Engineer: A loop tryptophan stands out at this site on our target, dUTP diphosphatase, and the binder is a 64-residue miniprotein with two helices.

The target sequence: MTILPVSIPRGAPVPARSHAHDAGIDLYAAKRVHIEPGEVTVVPTGARVAIPAGHVGIVALRSSLAYGRSLALANGIGVIDAGYRGEIRVALATWEPTPELIDAGERIAQLLIVPIATPAVELVEDLPPSGDGRGTDGFGSSGR

The starting binder: NEAILRMLRELRDRLERRLRMAQEMHRKYRDAGDKKAAGIYLRFVKIFKESLKIVNALIEQLEQ

Here is the predicted structure of the unmutated complex.
């Protein structure tokens, strides 16, 4: 069983799964913030995590904020590297013309811990042939 | 991995819906000559597209 070490300020809401089988760990706003239209507002969570090697943290906005209050992460999703030990902060923007308020202690985001491949990078002169027959084809049909 | 994959697919579906809405709103305000509003929605179009690339890559990895 993999353990996720979590550190929070005294008295802060503890990041937890709402249900034992949920992939997402709830993150809470550490303080009240106002989100003004046209601006990015950073919301501290107070939470610090030690993501295990071979994994990445994905921060996604709670669906109720995304659908019910027209908020978005300013970077779409947050990406937390396994070596990051700083506070998880959530950059929010509203895409409506009116300000939004986030209260202290409000659930604002979820943290997913996702396994990833982290192969070592080796510089080579020539790439090996592809196994799927694409050869030198680019990504996608757009050709960009 | 099933729980993670389910959450990633839900996130993908949400991002796809928001991308379509942002594209529609961008076109609406562009056609109306509202450069400020059009610029805001174009920025979100780019943000959702980039987020989808990441989420789709993670889904593909876990489905293997």

How is each mutant judged?

Analyst: Against the working design, the best so far, from which it is made. Every structure and binding change comes from a computed prediction, not a measurement.

Engineer: What does glutamate in place of Arg17 do, on the binder's first helix?

Analyst: It is predicted to be tolerated, with no gain, so arginine stays. Arg17 hydrogen-bonds to the target's Tyr67 and lies against it, while glutamate makes no lasting contact. That interaction appears dispensable.

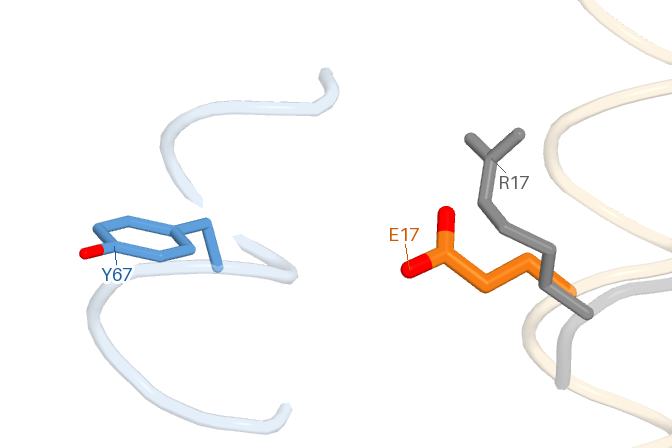
Glutamate (orange) in place of Arg17 (gray), with the target's Tyr67 in blue. The close-ups each come from a single predicted structure, whose polar contacts are dashed; the text counts only contacts that most of the models share.

Engineer: On the second helix, what about methionine in place of Phe44 with arginine in place of Gln61?

Analyst: The calculation disfavors the pair. Phe44 rests on the target's loop tryptophan, Trp95, and Gln61 hydrogen-bonds to the target backbone at Pro115 and Ala117. The mutant has no reliable placement, and neither swap can be singled out.

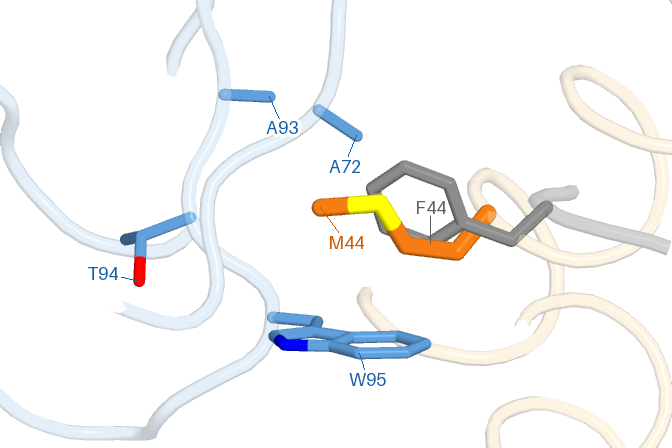
Methionine in place of Phe44, with target residues Ala72, Ala93 and Trp95.

Engineer: And asparagine in place of Ile54?

Analyst: That is expected to hurt. Ile54, on the second helix, meets the target's Ile77. The mutant's position is uncertain, but a polar amide probably makes a poor partner for that hydrocarbon side chain.

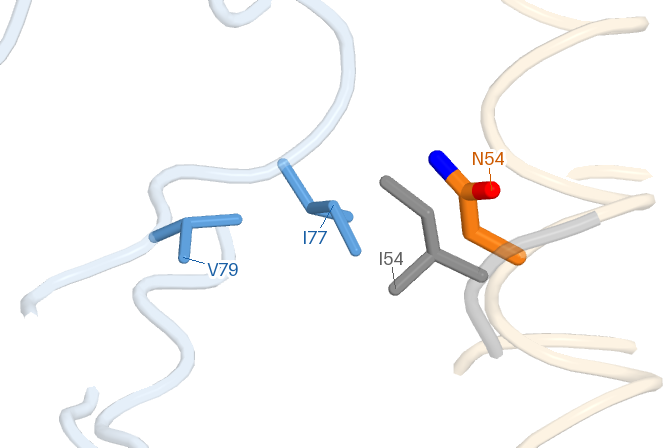
Asparagine in place of Ile54, with the target's Ile77 and Val79.

Engineer: How does phenylalanine in place of Arg18 fare, on the first helix?

Analyst: It comes out level in silico and is not kept. Arg18 touches the target's Ala66 and Trp95 and hydrogen-bonds to its Leu71 backbone. The ring trades that bond for contact with target Tyr67, perhaps an even exchange.

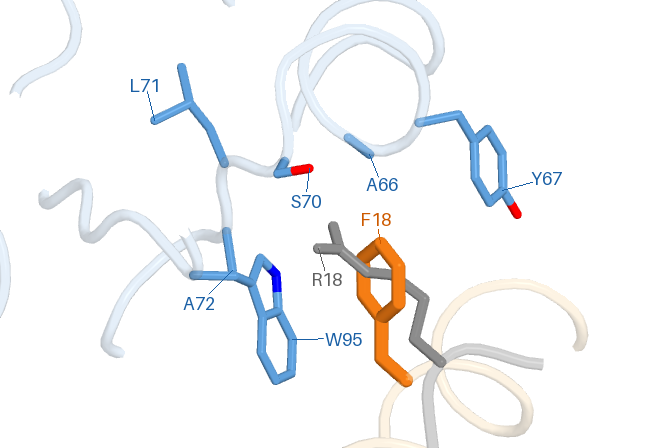
Phenylalanine in place of Arg18, with target residues Ala66, Tyr67, Leu71 and Trp95.

Engineer: Suppose we have glycine in place of Arg14 and tryptophan in place of Arg18.

Analyst: The prediction hardly moves, so both arginines stay. Glycine gives up Arg14's hydrogen bond to the target's Leu61 backbone and nearly all its contact with Ser63 and Tyr67. Tryptophan reaches Leu61 as well as Ala66 and Trp95, which may compensate.

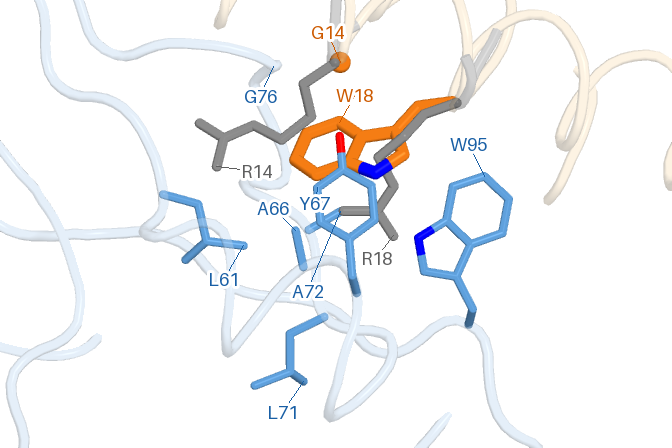
Tryptophan in place of Arg18 and glycine in place of Arg14, with the target's Leu61, Tyr67 and Trp95.

Engineer: What about tyrosine in place of Arg14 with arginine in place of Met25?

Analyst: This mutant outperforms the start in silico and becomes the working design. Tyr14 leans on the target's Ala66, giving up arginine's contacts. Further along the first helix, where Met25 has no stable contact, Arg25 lies against target Trp95 and forms a salt bridge with Glu96. That charge pairing could help, but the swaps arrive together, so neither takes the credit.

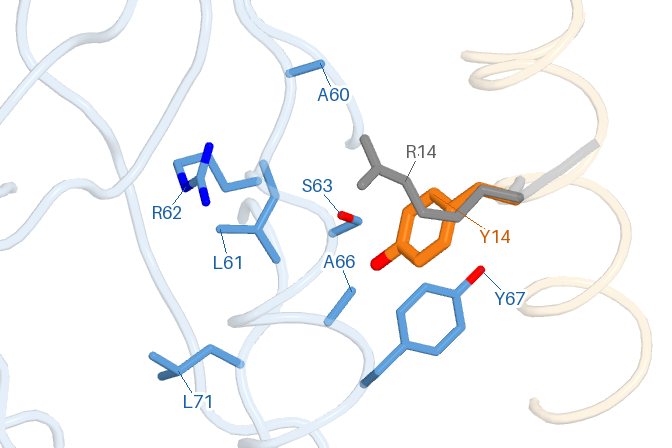
Tyrosine in place of Arg14, with target residues Leu61, Ser63, Ala66 and Tyr67.

Engineer: And glutamate in place of Leu15 plus glutamine in place of Phe48?

Analyst: Together they are predicted to be damaging. Leu15 only grazes the target's Gly76 and Ile77, and glutamate just brushes Ile77. Glutamine loses Phe48's contact with target Trp95. Either polar group may sit badly on this largely nonpolar surface.

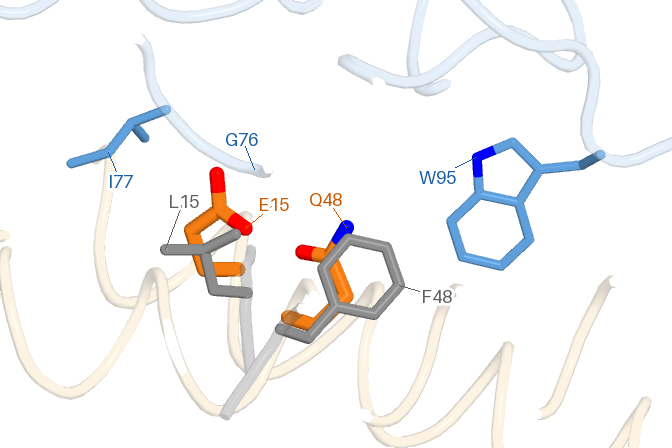
Glutamate in place of Leu15 and glutamine in place of Phe48, with the target's Gly76, Ile77 and Trp95.

Engineer: What comes of methionine in place of Asn1 with phenylalanine in place of Arg18?

Analyst: It underperforms in silico. The binder's first residue goes from no stable contact to skimming target Pro115. Arg18 now hydrogen-bonds to the target's Ala66 backbone, which phenylalanine cannot do despite its wider contacts, and the binder's Phe44 comes off Trp95. Either loss might matter.

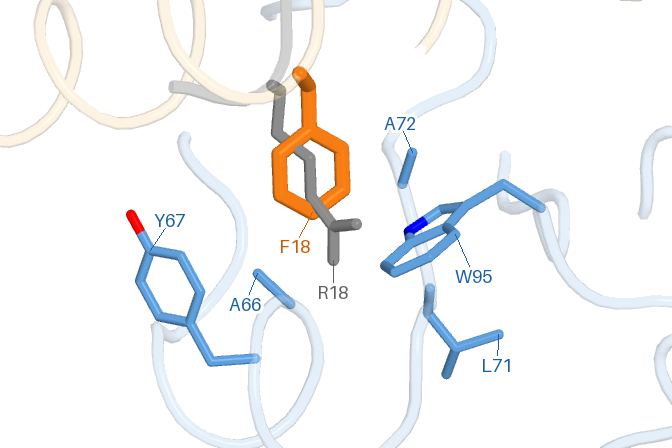
Phenylalanine in place of Arg18, with target residues Ala66, Tyr67, Ala72 and Trp95.

Engineer: How about leucine in place of Arg18 and serine in place of Tyr41?

Analyst: That combination is expected to hurt. Leucine touches the target's Ala66 and Trp95 but lacks arginine's hydrogen bond. Tyr41, on the second helix, rests on Trp95 and bonds to its backbone, and serine seems too short for either job.

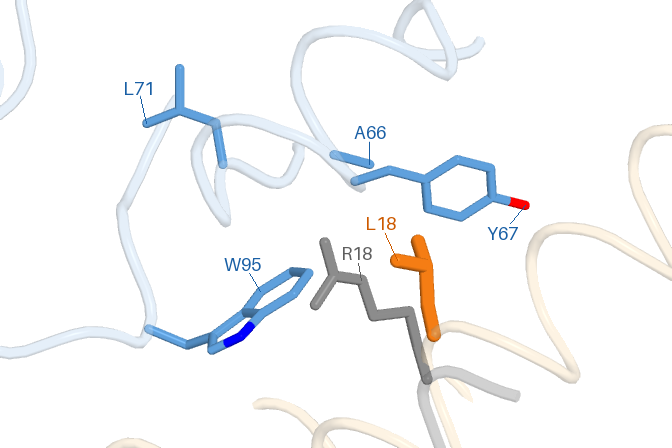
Leucine in place of Arg18, with the target's Ala66, Tyr67 and Trp95.

Engineer: And tryptophan in place of Arg18 by itself?

Analyst: It is disfavored by the calculation. The indole meets the target's Ala66 and Trp95, but in this setting that apparently does not repay the lost bond to the Ala66 backbone.

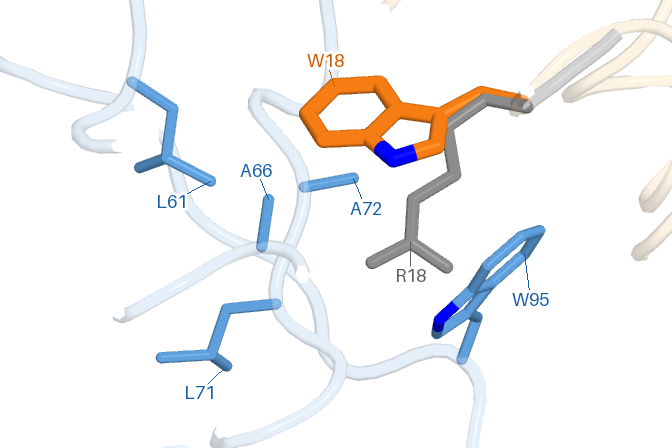
Tryptophan in place of Arg18, with target residues Leu61, Ala66 and Trp95.

Engineer: What does methionine in place of Tyr14 do?

Analyst: The calculation is indifferent, so tyrosine remains. Methionine keeps the contact with target Ala66 and adds Tyr67, suggesting that this position does not need a ring.

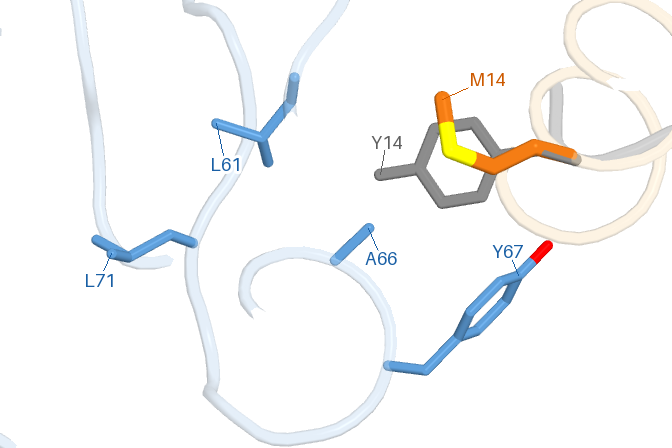
Methionine in place of Tyr14, with the target's Leu61, Ala66 and Tyr67.

Engineer: And tyrosine in place of Gln61, near the end of the second helix?

Analyst: The swap is predicted to be damaging. Tyrosine lies against the target's Ile116 and Ala117 but forfeits glutamine's hydrogen bonds to the Pro115 and Ala117 backbone. An amide, with its separate donor and acceptor, probably fits that stretch better.

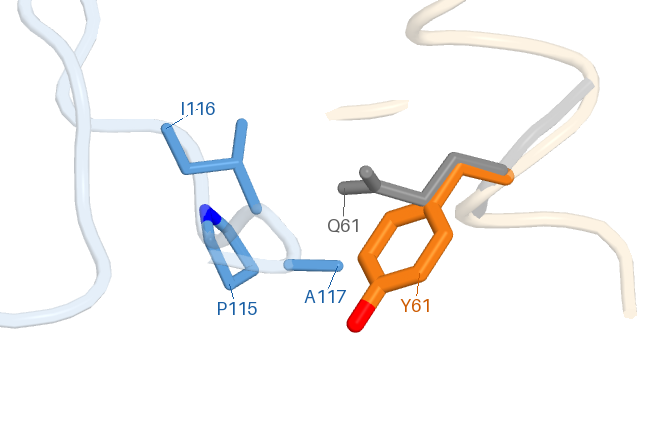
Tyrosine in place of Gln61, with target residues Pro115, Ile116 and Ala117.

Engineer: What about arginine in place of Leu15, on the first helix?

Analyst: It is expected to hurt badly. Where leucine makes only light contact, arginine gains a hydrogen bond to the target's Gly76 backbone. But the binder's Leu8, Leu11 and Met21 lose target Leu112, Ile77 and Trp95 respectively, as though the long, charged side chain pries the helix away.

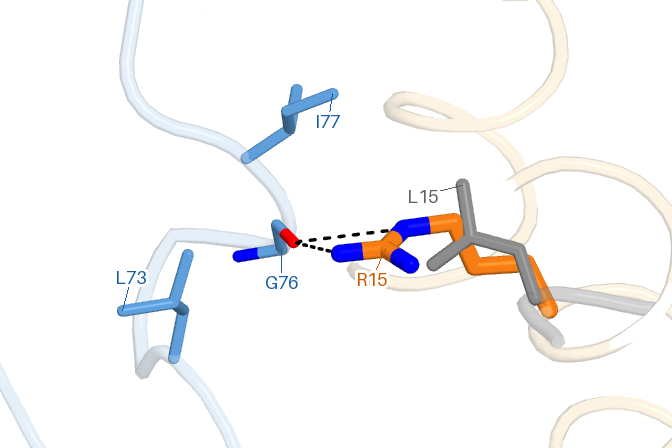
Arginine in place of Leu15, with the target's Leu73, Gly76 and Ile77.

Engineer: Suppose tryptophan in place of Arg18 comes with alanine in place of Leu58.

Analyst: The calculation strongly disfavors that mutant and cannot place it reliably. Leu58, on the second helix, covers the target's Ile58 and Val114. The tryptophan swap alone costs less, so trimming this leucine probably adds to the harm.

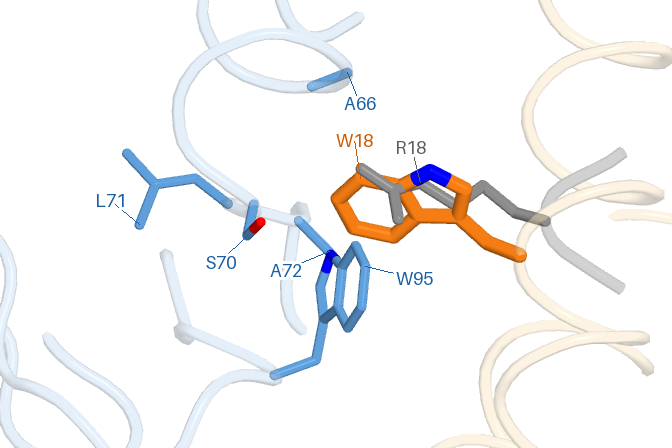
Tryptophan in place of Arg18, with target residues Ala66, Ser70 and Trp95.

Engineer: How does glutamate in place of Ile47 fare, on the second helix?

Analyst: It is predicted to be highly advantageous and joins Tyr14 and Arg25 in the working design. Isoleucine touches the target's Ala74 and Asn75, and glutamate keeps only Asn75. Elsewhere, the binder's Leu8 gains target Val114, and Phe48 gains target Gly76. A polar neighbor may suit Asn75, but the contacts do not explain so large a gain.

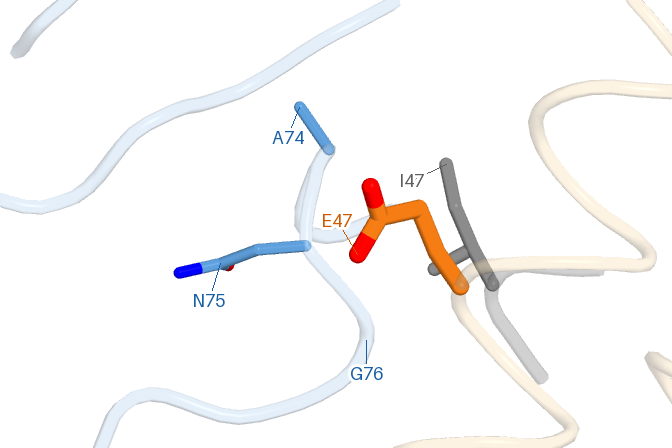
Glutamate in place of Ile47, with the target's Ala74, Asn75 and Gly76.

Engineer: What about phenylalanine in place of Arg17 with tryptophan in place of Arg18?

Analyst: This pair underperforms in silico. Position 17 still meets the target's Tyr67, and tryptophan touches Ala66, Ser70 and Trp95. The cost may lie in lost polar links: Arg18's and Tyr41's bonds to the target backbone, and Arg25's salt bridge.

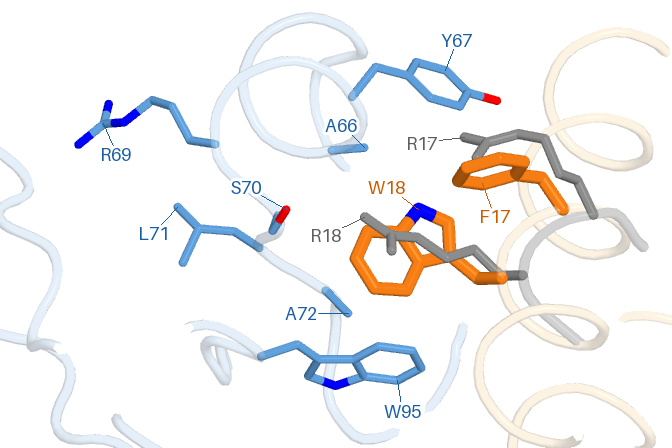
Tryptophan in place of Arg18 and phenylalanine in place of Arg17, with the target's Tyr67, Ser70 and Trp95.

Engineer: And methionine in place of Tyr14 with tryptophan in place of Arg18?

Analyst: The calculation favors this mutant, and both swaps are kept. Met14 adds the target's Ser63 to Ala66 and Tyr67, which tyrosine touches here. The same polar links are lost, but Trp18 now nestles among target Leu61, Ala66, Ala72, Leu73, Gly76 and Trp95. Neither swap helps alone in the design with Ile47. Tyrosine, one helical turn away, plausibly crowds the indole while flexible methionine makes room. Tryptophan also reaches Leu61 when position 14 is glycine, which fits that reading.

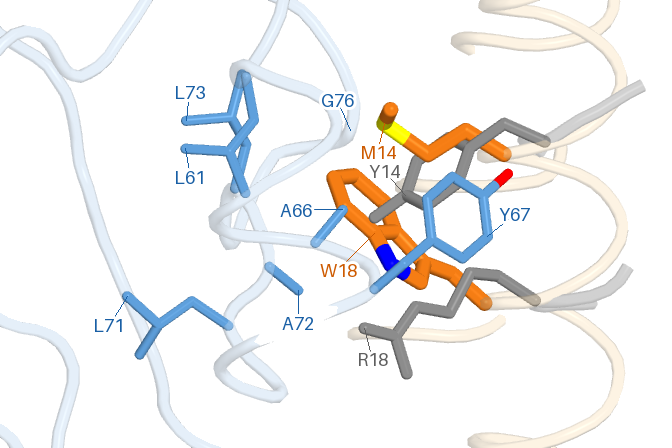
Tryptophan in place of Arg18 and methionine in place of Tyr14, with the target's Leu61, Ala66, Leu73 and Gly76.

Engineer: Which design ranks highest overall?

Analyst: The one carrying Met14, Trp18, Arg25 and Glu47, which far outperforms the start in silico and has a confidently modelled interface.

Its sequence: NEAILRMLRELRDMLERWLRMAQERHRKYRDAGDKKAAGIYLRFVKEFKESLKIVNALIEQLEQ

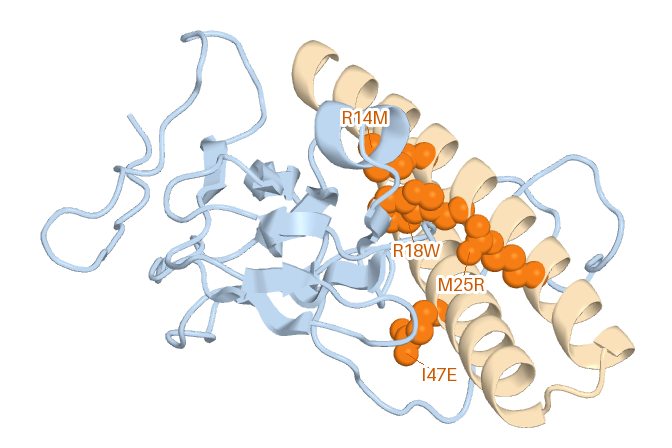
The whole final complex, with the target pale blue, the binder pale orange and side chains that differ from the start as orange spheres.

Engineer: So what does this target want from a binder?

Analyst: The predictions favor a broad nonpolar face. The binder's Ile4, Met7 and Leu58 cover the target around Leu112 and Val114, while Leu11, Leu15, Ile54 and Val55 gather on target Ile77. Binder residues Trp18, Met21, Arg25, Tyr41 and Phe48 surround target Trp95, with tryptophan at 18 favored only alongside methionine at 14.

Polar side chains belong at selected spots: glutamate at 47 beside target Asn75, and glutamine at 61 bonding to the backbone. Ser51 also bonds to the target backbone, though no mutant probes it, and Arg17 appears replaceable.

The calculations argue against charge at 15, a polar residue at 54, tyrosine at 61, and a nonpolar replacement for Arg18 while tyrosine occupies 14. Shrinking Leu58 or removing the rings at 41, 44 and 48 also looks unfavorable, though that evidence comes from paired swaps.